Student: A phenylalanine on one strand of our target, a C-type lysozyme inhibitor domain-containing protein from Pseudomonadota, has several side chains of our nanobody gathered around its ring. Both chains are numbered sequentially, with no antibody scheme.

The target is: MNRITWIAAAGLLCAASAANAASADENRLIGAWQEGKTGAMMVYKADHRFELHPPCGPKQDDLRRVGLPFVPGTWELSDAGELIVTISAKKRSFVTEGKLQWTGGQMNWIGKDGRMLQRAGKYKGPLPPAC

The starting binder is: QVQLVESGGGLVQAGGSLRLSCTASGRTSSLFEVAWFRQAPGKERDRVSAIDLIFERLWYHDSVKGRFTISRDNAKNTVYLQMNSLKPEDTAVYYCAAVDVIFFATGGVYEYWGQGTQVTVSS

A model of the two together, with the target as the first chain:
């Protein structure tokens, strides 16, 4: 009776496929987002790398002085919609977490205390934009 | 939530010194910059000094350069402002403020503020 072997193999293939596929929310998040109030850019890469790009001005000058094109980090998104961004600089890590909420084409990132961490729209132009 | 508490203010004669402390408590792991502000009666609130915890950079307003020193003690979650050669013009309420690392790019919008400590410099 080889039917049990087929069921187990199909189950493993389905699990492997699910483990390798990004969620619908992850696929929607992947890309570049521009904070509407400030023009800051957040980039979520498919390999879970994160980039924080300040708008042109003093904070961008600070990055240039230390030889960074942007502030690098990583991101994780749970099935429950918890977005966690980790920024590492020198010997420290800075962890920010909150609930991801979609409003039309807008991404809202809301902290555990209800504070709006970011409010951003999808950016579809060239990356990074020139100053 | 992050809470900031200032201490070390008081009355001092011109030429004297004070050290202000700003102690952070709560979810401090996301903080990247702490700044000191001051507000004199009838004036706007001004940024006096700042320390960047990501790049370990210090900033001073021109009016306090050479007289004020900002420093930190990470083990105590405390930022200090050493104020030397004080002048009557330094009289103000001094506030500490902090910003989360994710708001680094927003141009300095500070989300957390202490209640302030009075510094009075007499002639």
């Amino acid at each position: 009776m080889n039917r049990i072997t087929w069921i187990a193999a199909a189950g493993l293939l389905c699990a492997a496929s699910a483990a390798n596929a990004a969620s619908a929310d992850e696929n929607r998040l992947i890309g570049a987002w521009q904070e509407g109030k400030t023009g800051a850019m957040m980039v979520y890469k498919a390999d879970h790398r994160f980039e924080l790009h300040p708008p042109c001005g003093p904070k961008q000058d600070d990055l240039r002085r230390v030889g960074l094109p942007f502030v690098p980090g990583t991101w994780e998104l749970s099935d429950a919609g918890e977005l966690i961004v980790t920024i590492s600089a020198k010997k420290r890590s800075f962890v920010t977490e909150g609930k991801l909420q979609w409003t039309g084409g807008q991404m809202n990132w809301i902290g555990k205390d209800g504070r709006m961490l970011q409010r951003a729209g999808k950016y579809k132009g060239p990356l990074p934009p020139a100053c | 939530q992050v809470q900031l508490v200032e201490s070390g203010g008081g009355l001092v004669q011109a030429g004297g010194s004070l050290r202000l402390s700003c102690t952070a408590s709560g979810r401090t792991s996301s903080l990247f910059e702490v700044a000191w502000f001051r507000q004199a009666p009838g004036k706007e609130r001004d940024r006096v000094s700042a320390i960047d915890l990501i790049f370990e950079r210090l900033w001073y307003h021109d009016s306090v350069k050479g007289r004020f020193t900002i420093s930190r003690d990470n083990a105590k979650n405390t930022v200090y402002l050493q104020m030397n050669s004080l002048k009557p013009e330094d009289t103000a309420v001094y506030y500490c403020a902090a910003v989360d690392v994710i708001f680094f790019a927003t141009g300095g919008v500070y989300e957390y503020w202490g209640q302030g400590t009075q510094v009075t410099v007499s002639s």

How do they meet?

Tutor: Every structure and binding outcome here is a computed prediction, with nothing measured in an assay. That ring is the target's Phe94, met by the binder's Leu53 and Ile54 in CDR2 and Val101 in CDR3. Both loops also cover nearby hydrophobic surface, while the target's Lys59, Asp62 and Arg115 form salt bridges with the binder. Each mutant is made from, and compared with, the best design so far, which we call the reference.

Student: Say we engineer F32R into CDR1. Gain, loss, or no real change in binding?

Tutor: A predicted loss. The binder's Phe32 only grazes the target's Lys59 and Phe94, and the mutant has no reliable placement to inspect. Perhaps a positive charge is unwelcome so near that lysine. The starting design remains the reference.

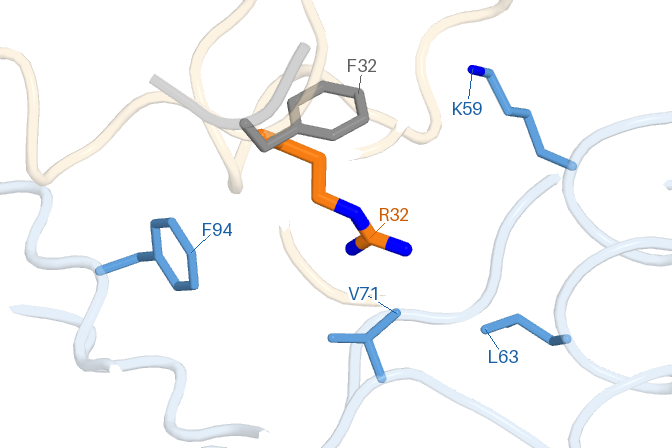
F32R near target Lys59 and Phe94, with the old side chain gray, the new one orange and target residues blue. In every panel, a dashed line is a polar contact in that particular model; the description keeps to bonds found in a majority of the models.

Student: Does I102E with F103L, in CDR3, favour binding or disfavour it?

Tutor: The pair is predicted to disfavour it, so we keep neither. Binder Ile102 rests against target Phe50, Thr96 and Trp109, and binder Phe103 against target Leu117. The new contacts are uncertain. Burying a glutamate is plausibly costly, but losing the neighbouring ring may matter too.

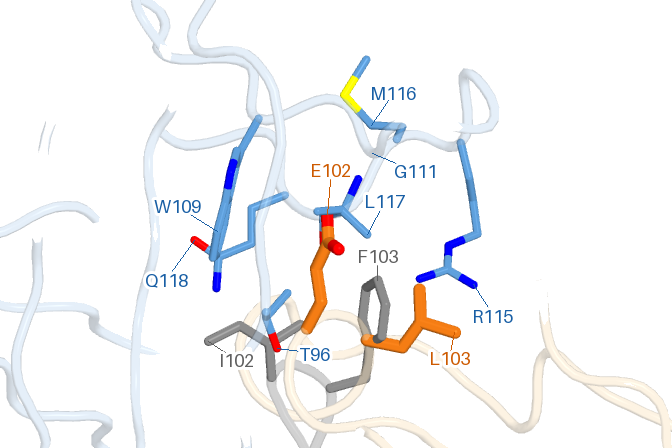
I102E and F103L laid onto the reference pose, near target Thr96, Trp109 and Leu117.

Student: What verdict would you give F32Y with A105G?

Tutor: Very favourable: predicted binding rises sharply, and this becomes the reference. Binder Tyr32 now leans on target Phe94. In CDR3, Ala105 sits against target Leu52 and Pro54, whereas glycine merely skims Pro54, Pro55 and Lys59.

CDR1 gains contacts too: its Arg27 meets target Lys112, its Ser30 meets target Thr96, and its Ser29 forms a backbone-to-backbone hydrogen bond with target Val95. Removing a methyl group may let the binder settle differently, though this mutant cannot separate the two mutations.

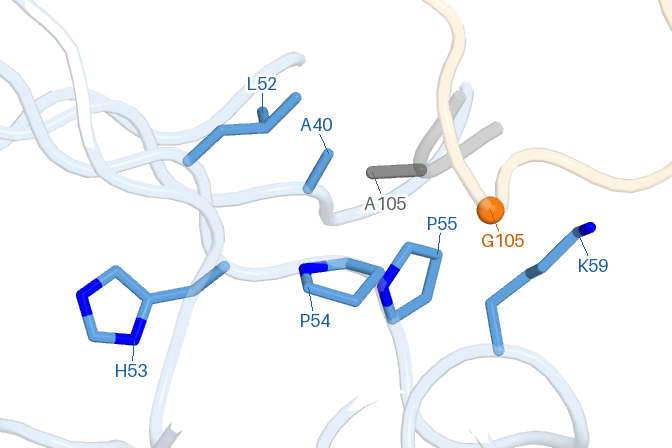
A105G beside target Leu52, Pro54, Pro55 and Lys59.

Student: If we introduce F55Q and F104L, should we expect the binder to improve?

Tutor: No, expect a steep decline, so the reference stands. Phe55 in CDR2 covers the target's helical Asp62, Leu63 and Val66. Phe104 in CDR3 fits among target Leu52, Pro54, Lys59, Leu63 and Val71. The mutant cannot be placed with confidence, but polar glutamine and smaller leucine probably cover this greasy surface less well than the rings do.

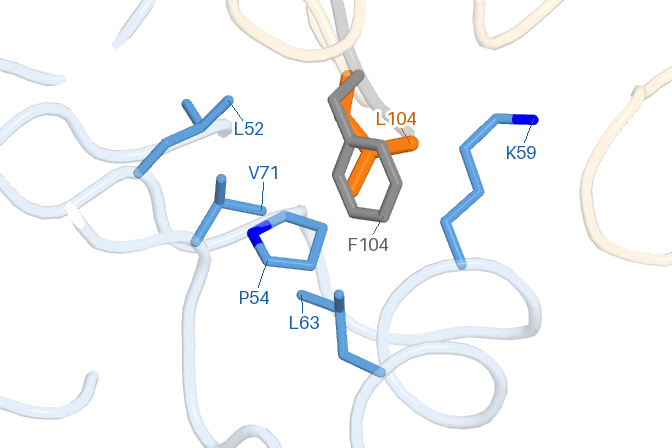
F104L among target Leu52, Pro54, Lys59, Leu63 and Val71.

Student: Does I102D sacrifice binding strength?

Tutor: Yes, a great deal of predicted strength, so isoleucine stays. In the reference it touches target Phe50, Thr96, Trp109 and Gln118, while aspartate gives no dependable arrangement. Both acidic replacements here appear in poorer mutants, suggesting that this aromatic patch cannot repay the cost of stripping water from a carboxylate.

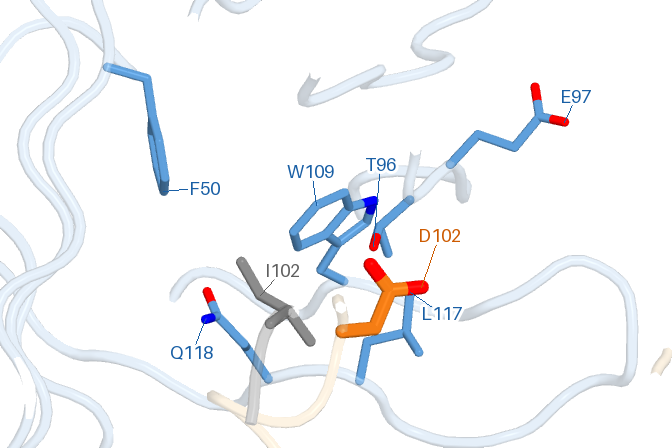
I102D laid onto the reference pose, near target Phe50, Thr96, Trp109 and Gln118.

Student: Say we put G105W into CDR3. Gain, loss, or no real change?

Tutor: A large predicted loss, and we keep glycine. It lies just within reach of target Pro54, Pro55 and Lys59, and there is probably no room for an indole ring. That is an inference, since the mutant's position on the target is unresolved.

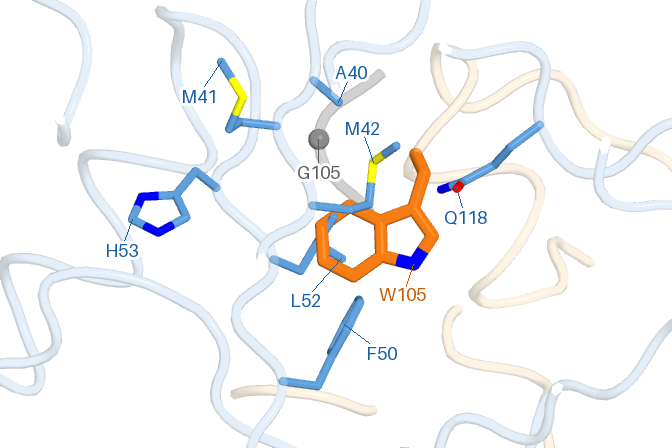
G105W laid onto the reference pose, near target Ala40, Met42, Phe50 and Leu52.

Student: Do F103Y and T106L together favour binding or disfavour it?

Tutor: They strongly disfavour it in the prediction, and both are dropped. In CDR3, Phe103 lies on target Leu117 and Thr106 on target Thr38. The added hydroxyl may suit a leucine neighbour poorly, or the bulkier residue at 106 may crowd the target's loop. Without a trustworthy mutant structure, either is possible.

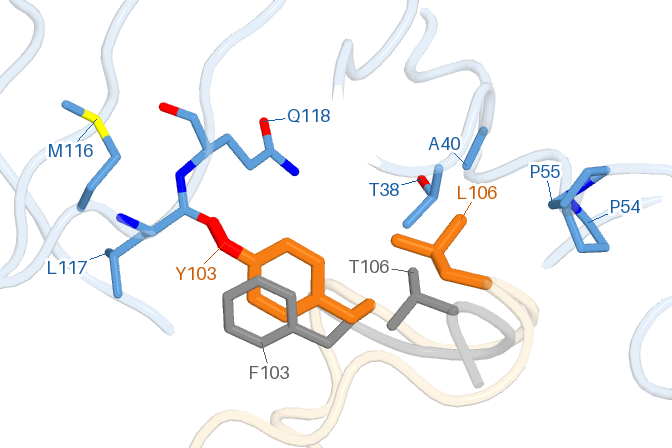
F103Y and T106L near target Thr38, Pro54 and Leu117.

Student: What is your verdict on F104Y with E111Q, both in CDR3?

Tutor: Favourable: predicted binding goes up, and both enter the reference. Binder Tyr104 keeps the ring's contacts with target Pro54, Lys59, Leu63 and Val71, gives up Leu52, and hydrogen-bonds to the Lys59 backbone. Binder Gln111 lies against target Arg115 just as the glutamate does, and binder Phe55 picks up target Leu68. The new hydrogen bond is a tempting explanation, but a paired change cannot establish it.

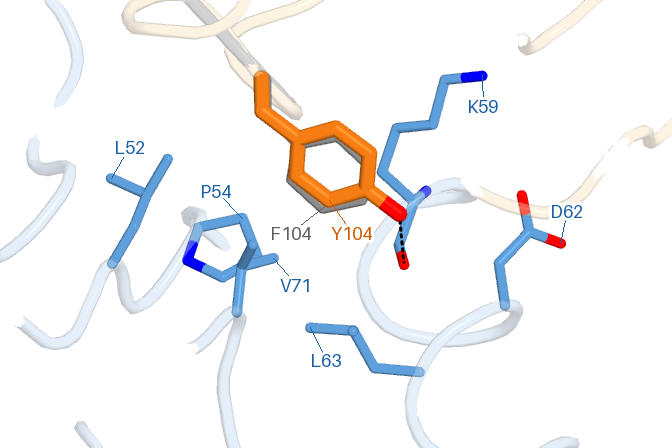
F104Y among target Pro54, Lys59, Leu63 and Val71.

Student: If we introduce S29L in CDR1, should we expect improvement?

Tutor: No, expect no meaningful change, so serine stays. Either residue bonds to target Val95 through its backbone, which may be why the side chain matters little. Binder Gln1 gains contacts with target Lys112 and Asp113, while binder Ile102 loses target Gln118.

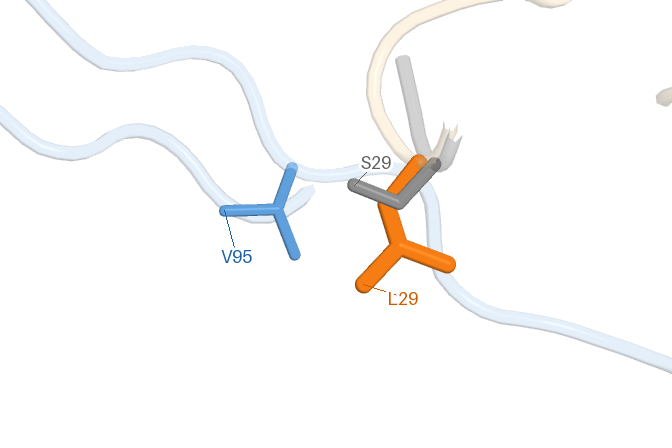
S29L beside target Val95.

Student: Does L31I with E56D sacrifice binding strength?

Tutor: No, predicted strength is preserved, though without a gain the reference stays. Either residue at 31 in CDR1 only brushes target Phe94, and neither acid at 56 in CDR2 makes lasting contact. These are conservative swaps at the fringe of the interface.

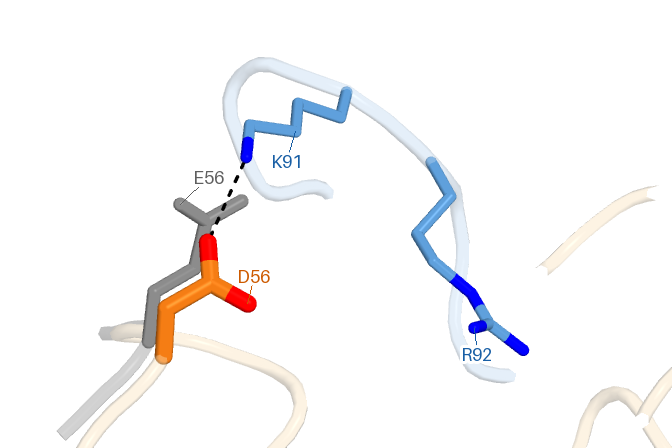
E56D shown with target Lys91 and Arg92.

Student: Say we make the reversal Y104F. Gain, loss, or no real change?

Tutor: No real change is predicted, and tyrosine stays. The hydrogen bond to target Lys59 goes, as does binder Phe55's contact with target Leu68, but the ring keeps its packing partners. So the hydroxyl seems dispensable. That points toward E111Q for the earlier gain, although its contacts do not show why.

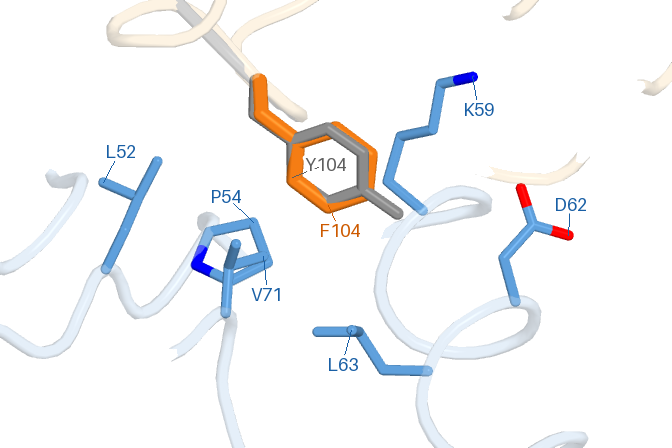
Y104F among target Pro54, Lys59, Leu63 and Val71.

Student: Does I54L, in CDR2, favour binding or disfavour it?

Tutor: It strongly favours predicted binding and gives us a new reference. Isoleucine rests on target Phe94, whereas leucine reaches both Phe94 and Val71. Binder Gln1 also meets target Asp113. Leucine is the same size as isoleucine but branches farther from the backbone, which may fit this hydrophobic space better.

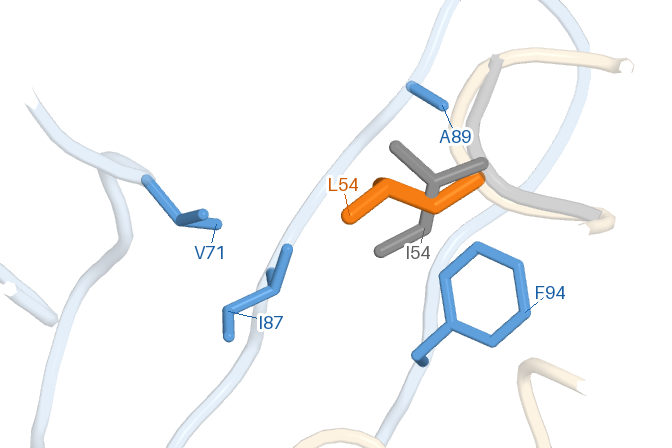
I54L among target Val71, Ile87, Ala89 and Phe94.

Student: What verdict would you give L53F, next door?

Tutor: Neutral: predicted binding is flat, and we retain leucine. Both side chains lie against target Phe94. The ring finds no additional partner, so an aliphatic side chain seems sufficient.

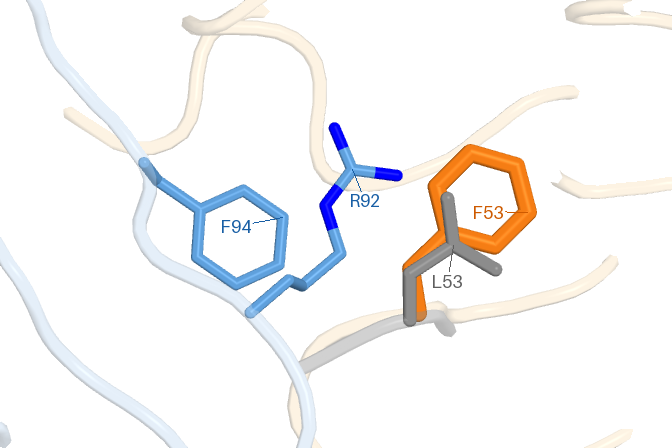
L53F beside target Arg92 and Phe94.

Student: If we introduce L53Q and R57Y in CDR2, should the binder improve?

Tutor: No, expect a large decline, so neither is kept. Binder Gln53 still touches target Phe94 and adds a hydrogen bond to target Arg92. But binder Arg57 lies along target Asp62 and Arg65, forming a salt bridge with the aspartate, and tyrosine holds no steady contact there. Losing that bridge may outweigh any relief from having two arginines close together, though a polar residue at 53 could also contribute.

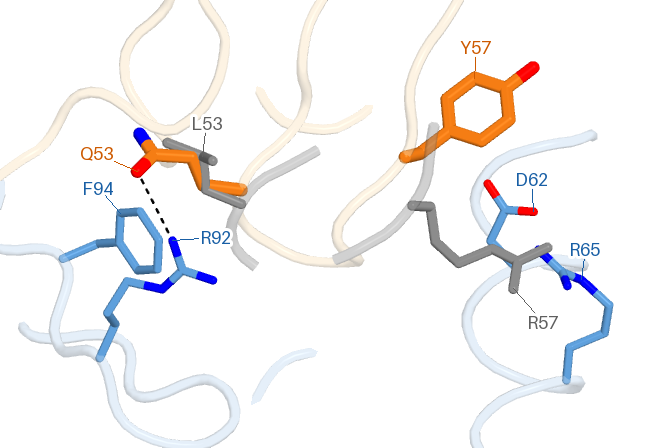
L53Q and R57Y with target Asp62, Arg65, Arg92 and Phe94.

Student: Does Y104F with G105A sacrifice binding strength?

Tutor: Yes, predicted strength falls, and the reference holds. Binder Phe104 loses the bond to target Lys59 and regains target Leu52, while binder Ala105 presses on target Leu52 and Pro54. Target Lys59 also loses a salt bridge with binder Asp52 and gains a hydrogen bond with binder Tyr32. Since Y104F alone is neutral in an earlier reference, alanine is the likelier cause. Its methyl adds contact but may shift the surrounding fit.

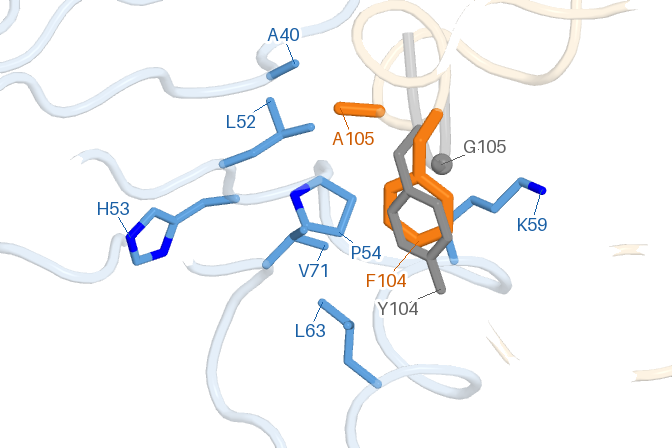
Y104F and G105A near target Leu52, Pro54, Lys59 and Leu63.

Student: Say we engineer L31I and Y32S into CDR1. Gain, loss, or no real change?

Tutor: A large predicted loss, so we take neither. Binder residue 31 still grazes target Arg92 and Phe94, and binder Ser32 still touches Phe94, though serine offers far less surface than tyrosine. The binder's Ser30, Ile102 and Tyr104 lose their packing against target Thr96, Gln118 and Pro54, respectively. L31I appears harmless alongside E56D, so suspicion falls on the missing ring.

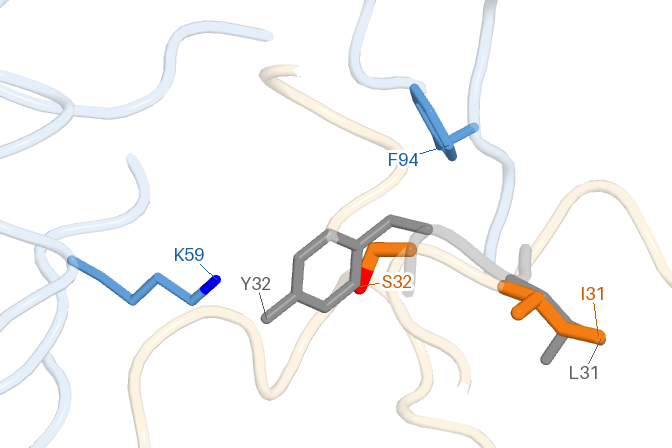
Y32S and L31I near target Lys59 and Phe94.

Student: Which design is best overall?

Tutor: The reference carrying F32Y, I54L, F104Y, A105G and E111Q. It is predicted to bind far better than the start, with a confidently modelled interface.

Its sequence is: QVQLVESGGGLVQAGGSLRLSCTASGRTSSLYEVAWFRQAPGKERDRVSAIDLLFERLWYHDSVKGRFTISRDNAKNTVYLQMNSLKPEDTAVYYCAAVDVIFYGTGGVYQYWGQGTQVTVSS

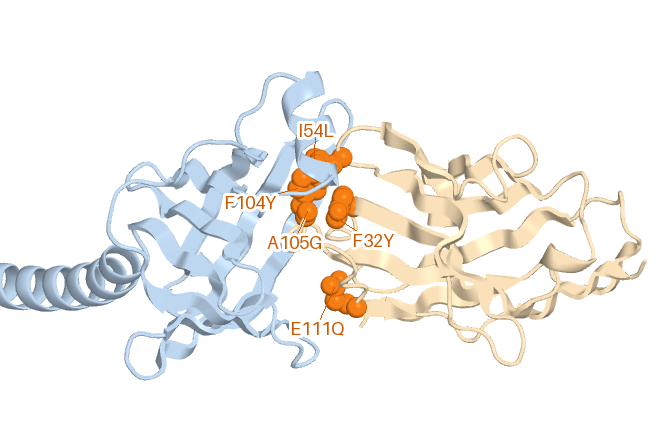
The whole final complex, with the target pale blue, the binder pale orange and side chains that differ from the start as orange spheres.

Student: So what does this target want from a binder?

Tutor: The predictions favour closely fitted hydrophobic side chains. Around target Phe94, that means tyrosine at binder position 32, leucine or phenylalanine at 53, and leucine at 54, which also reaches target Val71. They favour binder Ile102 against target Phe50 and Trp109, and glycine at binder position 105. Rings at binder positions 55 and 104 cover the target's helix around Leu63, with the hydroxyl at 104 optional.

Among polar contacts, the favoured design pairs its CDR1 backbone with target Val95, its Glu33 and Asp52 with target Lys59, its Arg57 with target Asp62, and its Gln111 with target Arg115.

In the binder, the predictions argue against acids at 102, bulk at 105, and arginine or probably serine at 32. With less certainty, because the evidence comes from paired mutations, they also discourage removing the rings at 55 and 104, replacing Arg57, or disturbing Phe103 and Thr106.